# Redesigning a nanobody against a YARHG domain-containing protein

The target is a YARHG domain-containing protein from a Verrucomicrobiota bacterium.

Target sequence: MFPETRTRRLTAADVAGWDEDKLRYAINEIYARGGYDFATPEIKDIFMRLSWYNDRVVIGRSQDEAARHLSPLENANLEFLQRIRQARVH

Starting nanobody, numbered sequentially along its chain: QVQLVESGGGSVQAGGSLRLSCAASGNTDNVNTMGWFRQGPGKEREGVASILTLYGLTYYTDSVKGRFTISQDNAKNTIYLQMNSLKPEDTAMYFCAGLNKITLRNLKPESYNYWGRGTQVTVSS

Predicted complex (target, then binder):
Amino acid sequence: MFPETRTRRLTAADVAGWDEDKLRYAINEIYARGGYDFATPEIKDIFMRLSWYNDRVVIGRSQDEAARHLSPLENANLEFLQRIRQARVH
Amino acid sequence: QVQLVESGGGSVQAGGSLRLSCAASGNTDNVNTMGWFRQGPGKEREGVASILTLYGLTYYTDSVKGRFTISQDNAKNTIYLQMNSLKPEDTAMYFCAGLNKITLRNLKPESYNYWGRGTQVTVSS
């Protein structure tokens, strides 16, 4: 439910109100679009209930492999969100 | 601050239907799980249904499956509980609750951050 991650570059203002859990699920949704096979059971349980993820997931696919199936824009937003999460830890 | 306001409670005969609404206002950006809870006379508050609002995924306690439906408005500020085939044992104060966590299957009252004042549902024989 983060359509903006595939349509435009995200900014700090876009995510300023998001908590850690929301940032985590924005990143997870991008990897899910790339067919990532989630290792964490609770995360996989959520995405497996989404019909579009069932159509895309490839058993055993890593995050690195999933990223190869993402657009340049999606990968740019993935990297941005990861940097935001890292910055908030410190 | 998040405010939750329930409406739609009332009295019905067994077999009847009611629809509850819960309007959320305030800082709702990170309220991604919402639920309905109920408390009957002399009983502990129990979970009825939850919705992971981010993805529209629902979960129900066993006693209401097939009879109750939790749903949300596309604006994501209002959730509903459609209650069909009501039984006298459904008589309770019904509460709306919100949670600042993305989770599925959570019907534990102690997990929820925000609560409404409740709306009474009374089902007569």

Every structure and binding outcome here is predicted, not measured.

## Step 1: T58E and R105N

Under T58E and R105N, the interface is predicted to become stronger. In the binder's CDR3, R105 forms a salt bridge with target D45 but sits near the positively charged target R49. N105 only grazes that arginine, and binder L104 gains contact with target D45. In CDR2, position 58 brushes target R49 before and after. Relief of charge repulsion is a plausible cause, though neither substitution is tested alone. Both carry forward.

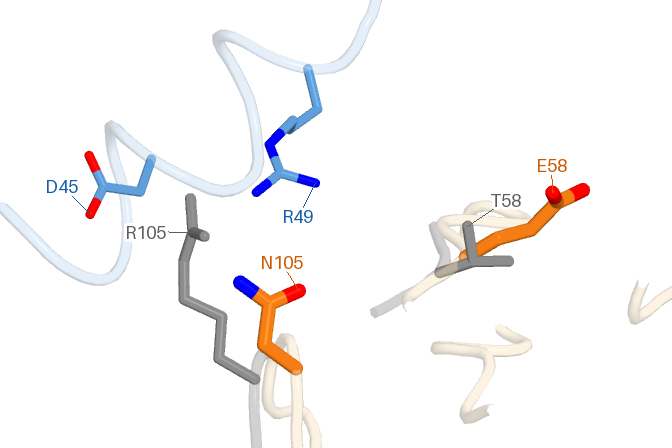
T58E and R105N beside target D45 and R49, with old side chains in gray, new ones in orange and target residues in blue. Here and below, any dashes link polar atoms that lie close in one sampled model; some don't hold up in repeat predictions, and the text doesn't count them.

## Step 2: N32H

Judged against the best design so far, N32H confers improved predicted binding. In CDR1, N32 hardly reaches target K22, whereas H32 rests against target D19 and K22 and hydrogen-bonds to the aspartate. The polar ring seems to fill this space better, outweighing lost hydrogen bonds from binder D29 to target K22 and from binder N30 to the target D19 backbone. H32 is kept.

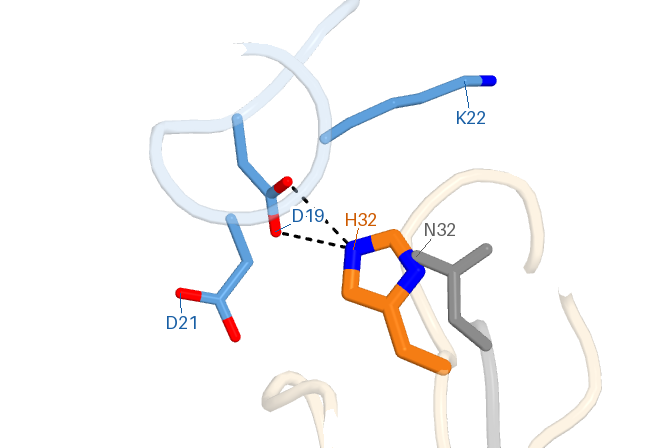
N32H with target D19, D21 and K22.

## Step 3: K101R

The binder carrying K101R matches the best design so far in modelled binding. K101, in CDR3, only skims target D21. Arginine makes a salt bridge there but also approaches target R24, so attraction and repulsion may cancel. K101 stays.

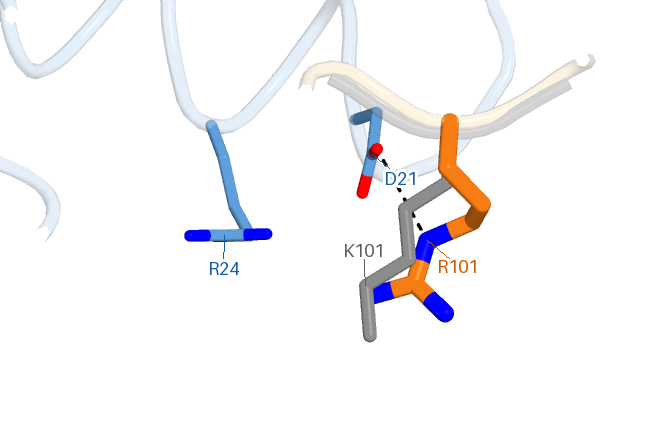
K101R with target D21 and R24.

## Step 4: L52W and L57D

Our model suggests that L52W and L57D severely hinder recognition of the target. Both CDR2 leucines lie against target I46, and L57 also meets target R49. The variant cannot be placed reliably, so its contacts are unknown. A bulky ring and a negative charge may fit poorly around the hydrophobic isoleucine. Neither is kept.

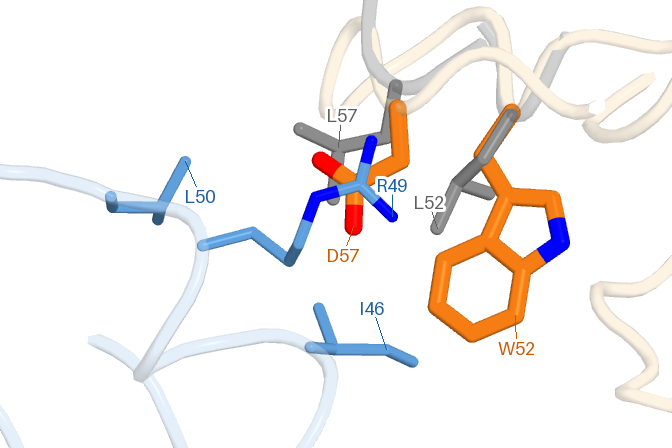
L52W and L57D laid onto the earlier design's pose, with target I46, R49 and L50.

## Step 5: I102L and L104H

Given I102L and L104H in CDR3, the variant is expected to fall short of the best design so far. L102 preserves the contacts with target D21 and Y25. H104 still touches target D45 and I46, and adds packing and a backbone hydrogen bond with target E42, while binder Y55 reaches target Y25. These gains do not explain the decline, and the pair is dropped.

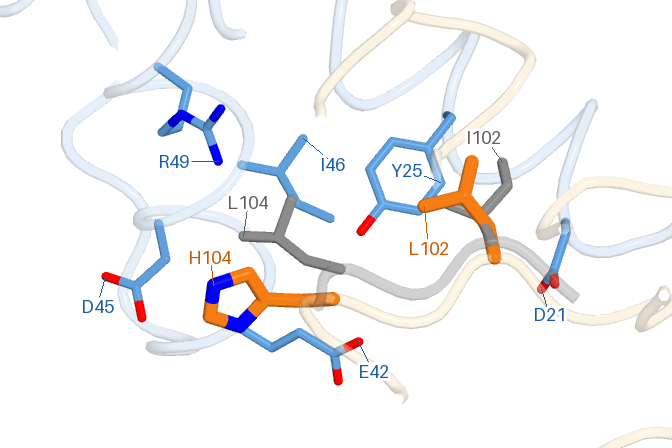
I102L and L104H with target D21, Y25, E42, D45 and I46.

## Step 6: Y55N and L104M

With Y55N and L104M, the modelled association seems to deteriorate sharply. Y55, in CDR2, nestles among target M1, I46, F47 and L50 and hydrogen-bonds to target E29. N55 trades all this for packing and a hydrogen bond with target Y25, and binder L54 shifts from target M1 to that same tyrosine. M104 retains leucine's contacts and adds target R49. Losing the ring looks the likelier cause, but the pair cannot settle that. Both are discarded.

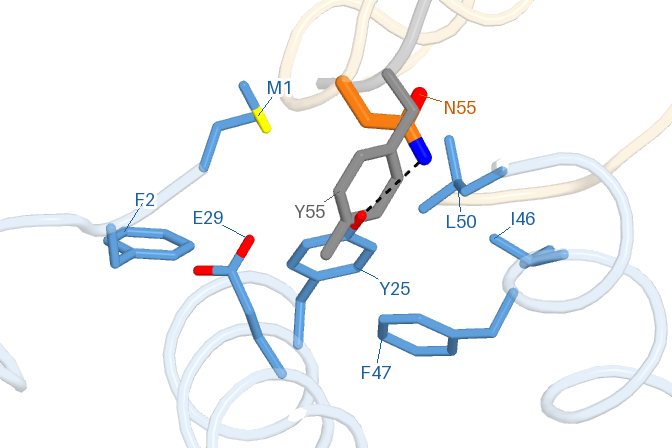
Y55N with target M1, Y25, E29, I46, F47 and L50.

## Step 7: H32R and N100Y

Under H32R and N100Y, the interface is predicted to weaken. R32 forms a salt bridge with target D19 but gives up histidine's close fit against target D19 and K22. Y100, in CDR3, remains marginal like the asparagine it replaces. Other contacts rearrange, with binder Y55 leaving target I46 for target Y25. A charge pair may be a poor trade for packing, though Y100 could contribute. Neither carries forward.

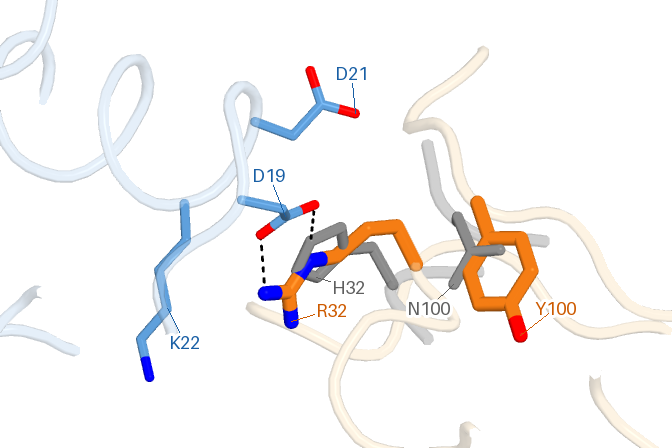
H32R and N100Y with target D19, D21 and K22.

## Step 8: L54V and I102F

Compared with the best design so far, L54V and I102F confer improved predicted binding. V54, in CDR2, stays against target M1 and F2 and adds a backbone-to-backbone hydrogen bond with the methionine. F102 keeps its backbone hydrogen bond to target D21 and extends its packing from target D21 and Y25 to K22. The hydrogen bonds lost in step 2 return, and binder L104 reaches target R49. A shorter side chain may let the backbones approach while the ring covers more surface. Both are kept, with the credit unresolved.

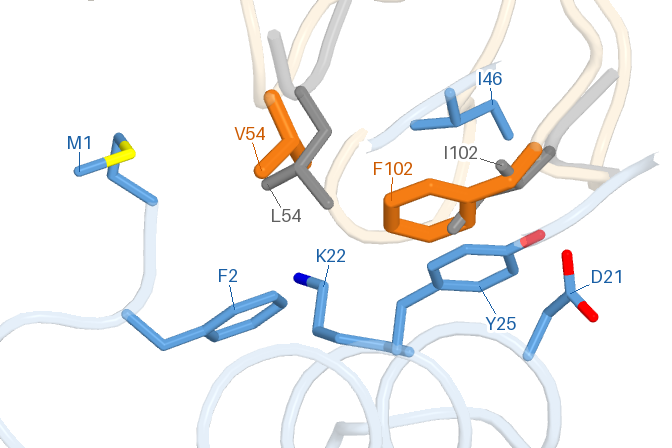
L54V and I102F with target M1, F2, D21, K22 and Y25.

## Step 9: L57F

The binder carrying L57F greatly underperforms the best design so far in computed binding. Like leucine, F57 touches target I46, R49 and L50. However, the backbones of binder D29, V54 and E58 lose their hydrogen bonds to target K22, M1 and R49, respectively. The larger ring may wedge the surfaces apart. L57 stays.

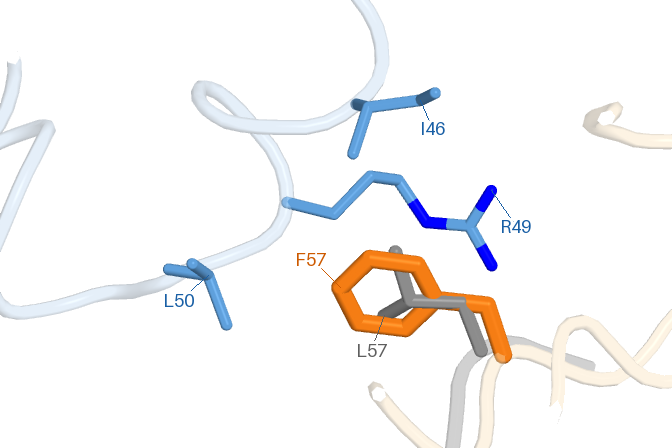
L57F with target I46, R49 and L50.

## Step 10: N30R and L52V

Our model suggests that N30R and L52V hinder recognition. In CDR1, R30 still leans on target D19 but lacks asparagine's hydrogen bonds to the target backbone at G17 and D19. V52, apparently too short, loses leucine's contact with target I46. Binder D29 also loses its bond to target K22. The pair is dropped.

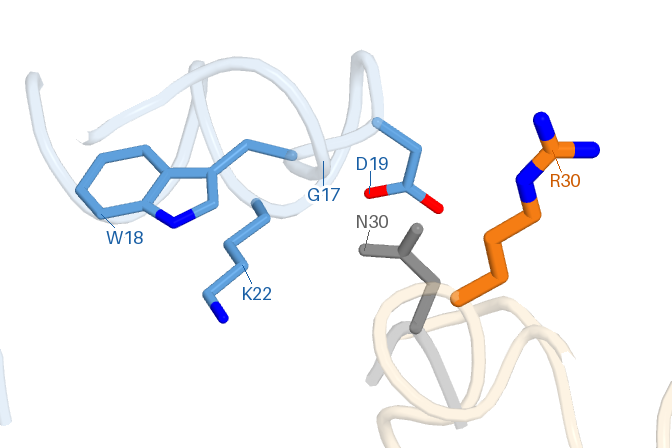
N30R with target G17, W18, D19 and K22.

## Step 11: F102Y and L104S

Given F102Y and L104S, the variant is expected to bind less well than the best design so far. Y102 reproduces phenylalanine's contacts. S104 exchanges packing against target D45, I46 and R49 for a backbone hydrogen bond to that arginine, which loses its bond with binder N105. Reduced hydrophobic coverage could be responsible, as could tyrosine's added hydroxyl. Neither is kept.

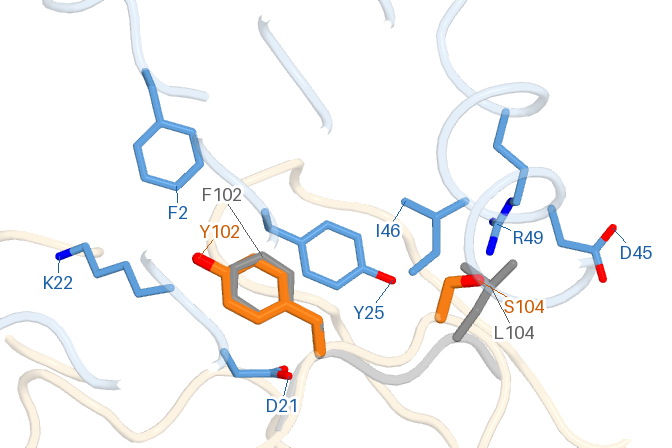
F102Y and L104S with target D21, K22, Y25, D45, I46 and R49.

## Step 12: N30Q

With N30Q, the predicted association seems to hold. Q30 touches target D19 but loses the hydrogen bonds to the target backbone at G17 and D19, and binder D29 releases target K22. These bonds therefore appear dispensable, which suggests that step 10 suffers from L52V or from the arginine itself. With no gain, N30 stays.

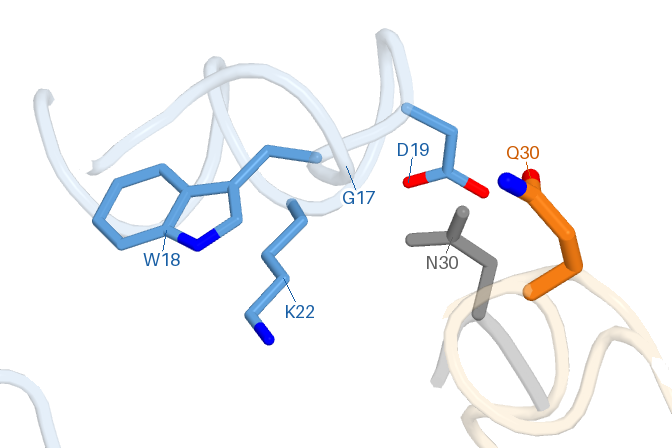
N30Q with target G17, W18, D19 and K22.

## Step 13: Y55S and F102L

Under Y55S and F102L, the interface is predicted to become much weaker. No dependable binding geometry emerges. The pair removes the aromatic rings from separate patches, one around target I46, F47 and L50, the other around target D21, K22 and Y25. That may leave too little to anchor the binder. Both are discarded.

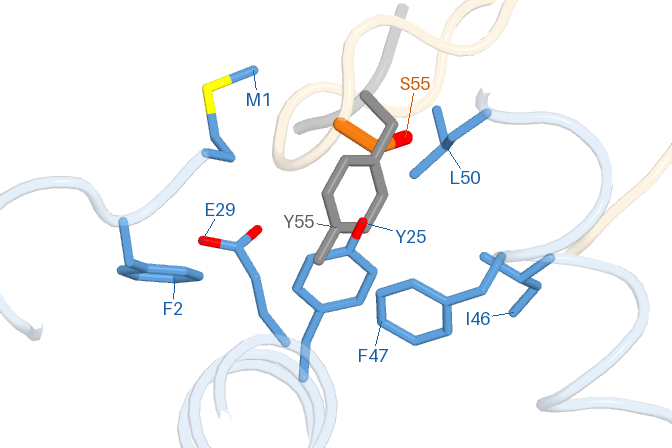
Y55S with target M1, E29, I46, F47 and L50.

## Step 14: D29E and F102Y

Judged against the best design so far, D29E and F102Y confer diminished predicted binding. D29, in CDR1, bonds to target K22 through its backbone. E29 instead forms a salt bridge with that lysine, touches target G17 and hydrogen-bonds to target W18. Y102 keeps phenylalanine's partners, so the contacts leave the decline unexplained. F102Y is shared with step 11, making it a suspect but no more. Neither carries forward.

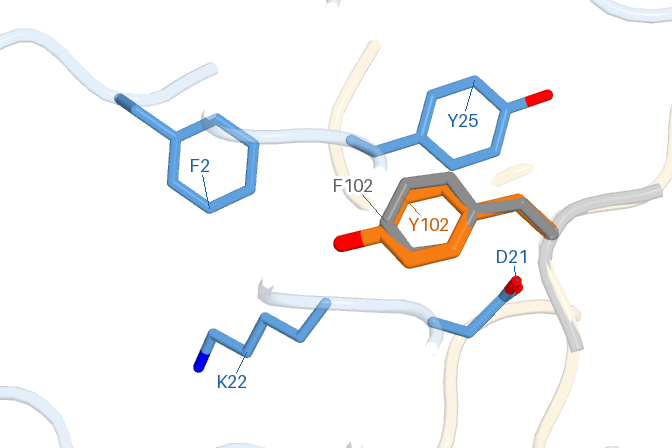
F102Y with target F2, D21, K22 and Y25.

## Step 15: F102H and L104Y

The binder carrying F102H and L104Y underperforms the best design so far in modelled binding. H102 adds a hydrogen bond to target D21 but now packs only against target Y25. Y104 hydrogen-bonds to target R49 and leaves target D45 and I46. Binder D29, E58 and N105 also lose hydrogen bonds. The new polar contacts apparently cannot repay these losses, and the pair is dropped.

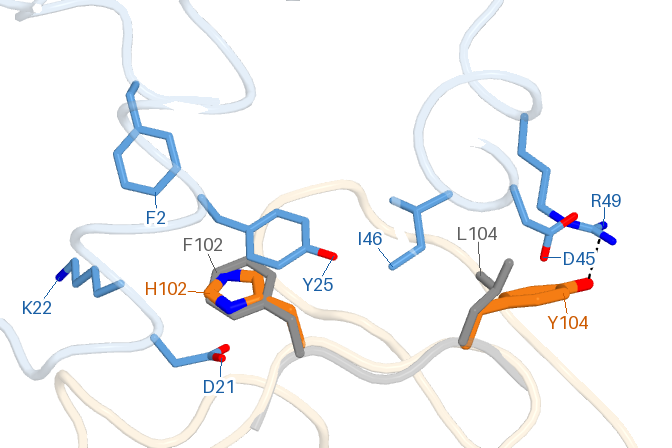
F102H and L104Y with target D21, K22, Y25, D45, I46 and R49.

## Step 16: D29Y and L104I

Our model suggests that D29Y and L104I impair recognition. Y29 swaps the backbone bond to target K22 for contact with target G17 and W18, including a hydrogen bond to the tryptophan. I104 holds target D45 and I46 but misses target R49, which also loses its bond with binder N105. Leucine's shape may matter as well as its hydrophobicity, though the effects cannot be separated. Neither is kept.

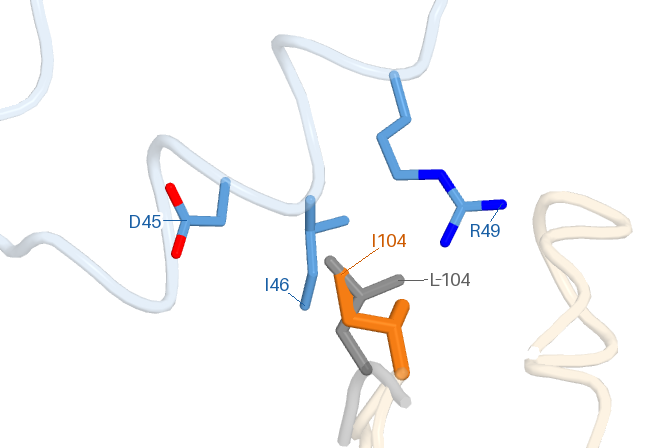
L104I with target D45, I46 and R49.

## Step 17: Y55M and F102E

Given Y55M and F102E, the variant is expected to fall far short of the best design so far. Its placement is too uncertain to read contacts from. Methionine lacks the hydroxyl that tyrosine offers target E29, and glutamate would put a negative charge near target D21 in place of a ring. Either could hurt, and both are discarded.

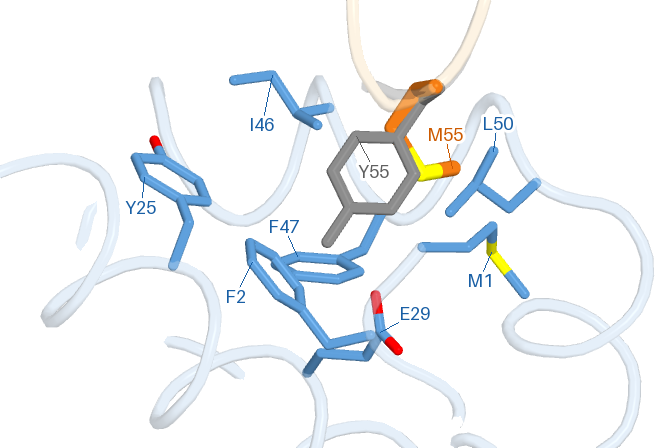
Y55M laid onto the earlier design's pose, with target M1, E29, I46, F47 and L50.

## Step 18: Y55N

With Y55N alone, the computed association seems to deteriorate greatly. N55 retains contact with target L50 and hydrogen-bonds to target Y25, but loses target M1, E29, I46 and F47. Backbone hydrogen bonds from binder E58 and F102 disappear too. This substitution is enough for a large setback like that in step 6, suggesting that tyrosine helps seat the wider interface. Y55 stays.

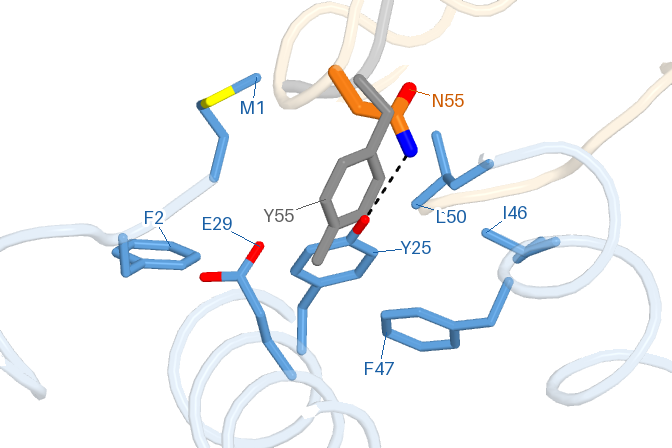
Y55N with target M1, Y25, E29, I46, F47 and L50.

## Step 19: F102S and L104H

Under F102S and L104H, the interface is predicted to become far weaker. S102 gains a hydrogen bond to target D21 but stops packing against target D21 and K22. H104 bonds to target R49 while losing target D45 and I46. In CDR1, H32 picks up target D21, but binder D29 and N30 lose their hydrogen bonds. As in step 15, polar contacts seem a poor replacement for hydrophobic bulk. Neither is kept.

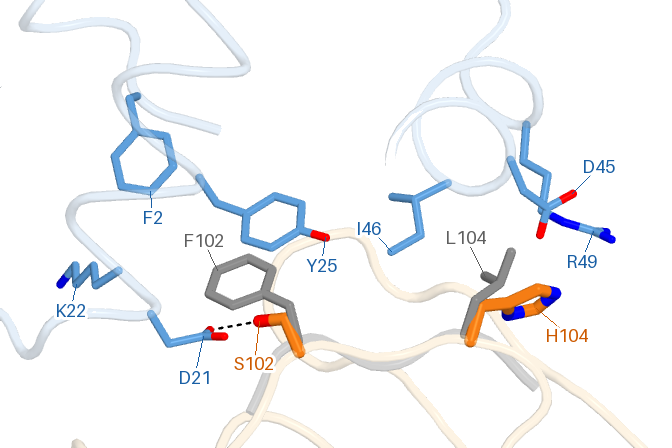
F102S and L104H with target D21, K22, Y25, D45, I46 and R49.

## The final design

The best design overall comes from step 8 and carries N32H, L54V, T58E, I102F and R105N. It is predicted to bind far better than the starting nanobody, with a confidently modelled interface.

Final sequence: QVQLVESGGGSVQAGGSLRLSCAASGNTDNVHTMGWFRQGPGKEREGVASILTVYGLEYYTDSVKGRFTISQDNAKNTIYLQMNSLKPEDTAMYFCAGLNKFTLNNLKPESYNYWGRGTQVTVSS

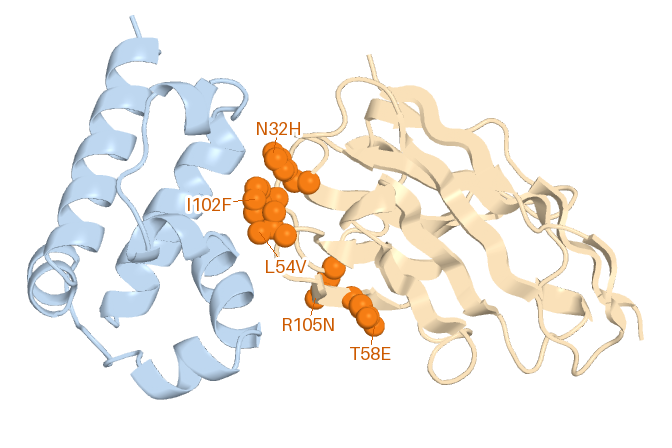
The final complex, with the target in pale blue, the binder in pale orange and side chains that differ from the start as orange spheres.

## What this target wants from a binder

The predictions favor tyrosine at binder position 55, where its ring meets target M1, I46, F47 and L50 and its hydroxyl can reach target E29. Around it, they favor modest aliphatic side chains: leucines at 52, 57 and 104 against target I46, and valine at 54 beside target M1 and F2. Across target D19, D21, K22 and Y25, they favor rings, with histidine at binder position 32 and phenylalanine at 102. A neutral residue at binder position 105 appears to suit target R49, while position 30 tolerates glutamine. The preferences at binder positions 32, 55 and 57 have support from single substitutions, whereas those at 52, 54, 102, 104 and 105 are inferred from pairs.

The predictions argue against replacing binder Y55 with a smaller residue, putting a bulky ring at 57, or making 102 and 104 polar. They also suggest caution with positive charges near target R24 and R49, and with any new hydrogen bond or salt bridge that comes at the cost of close packing.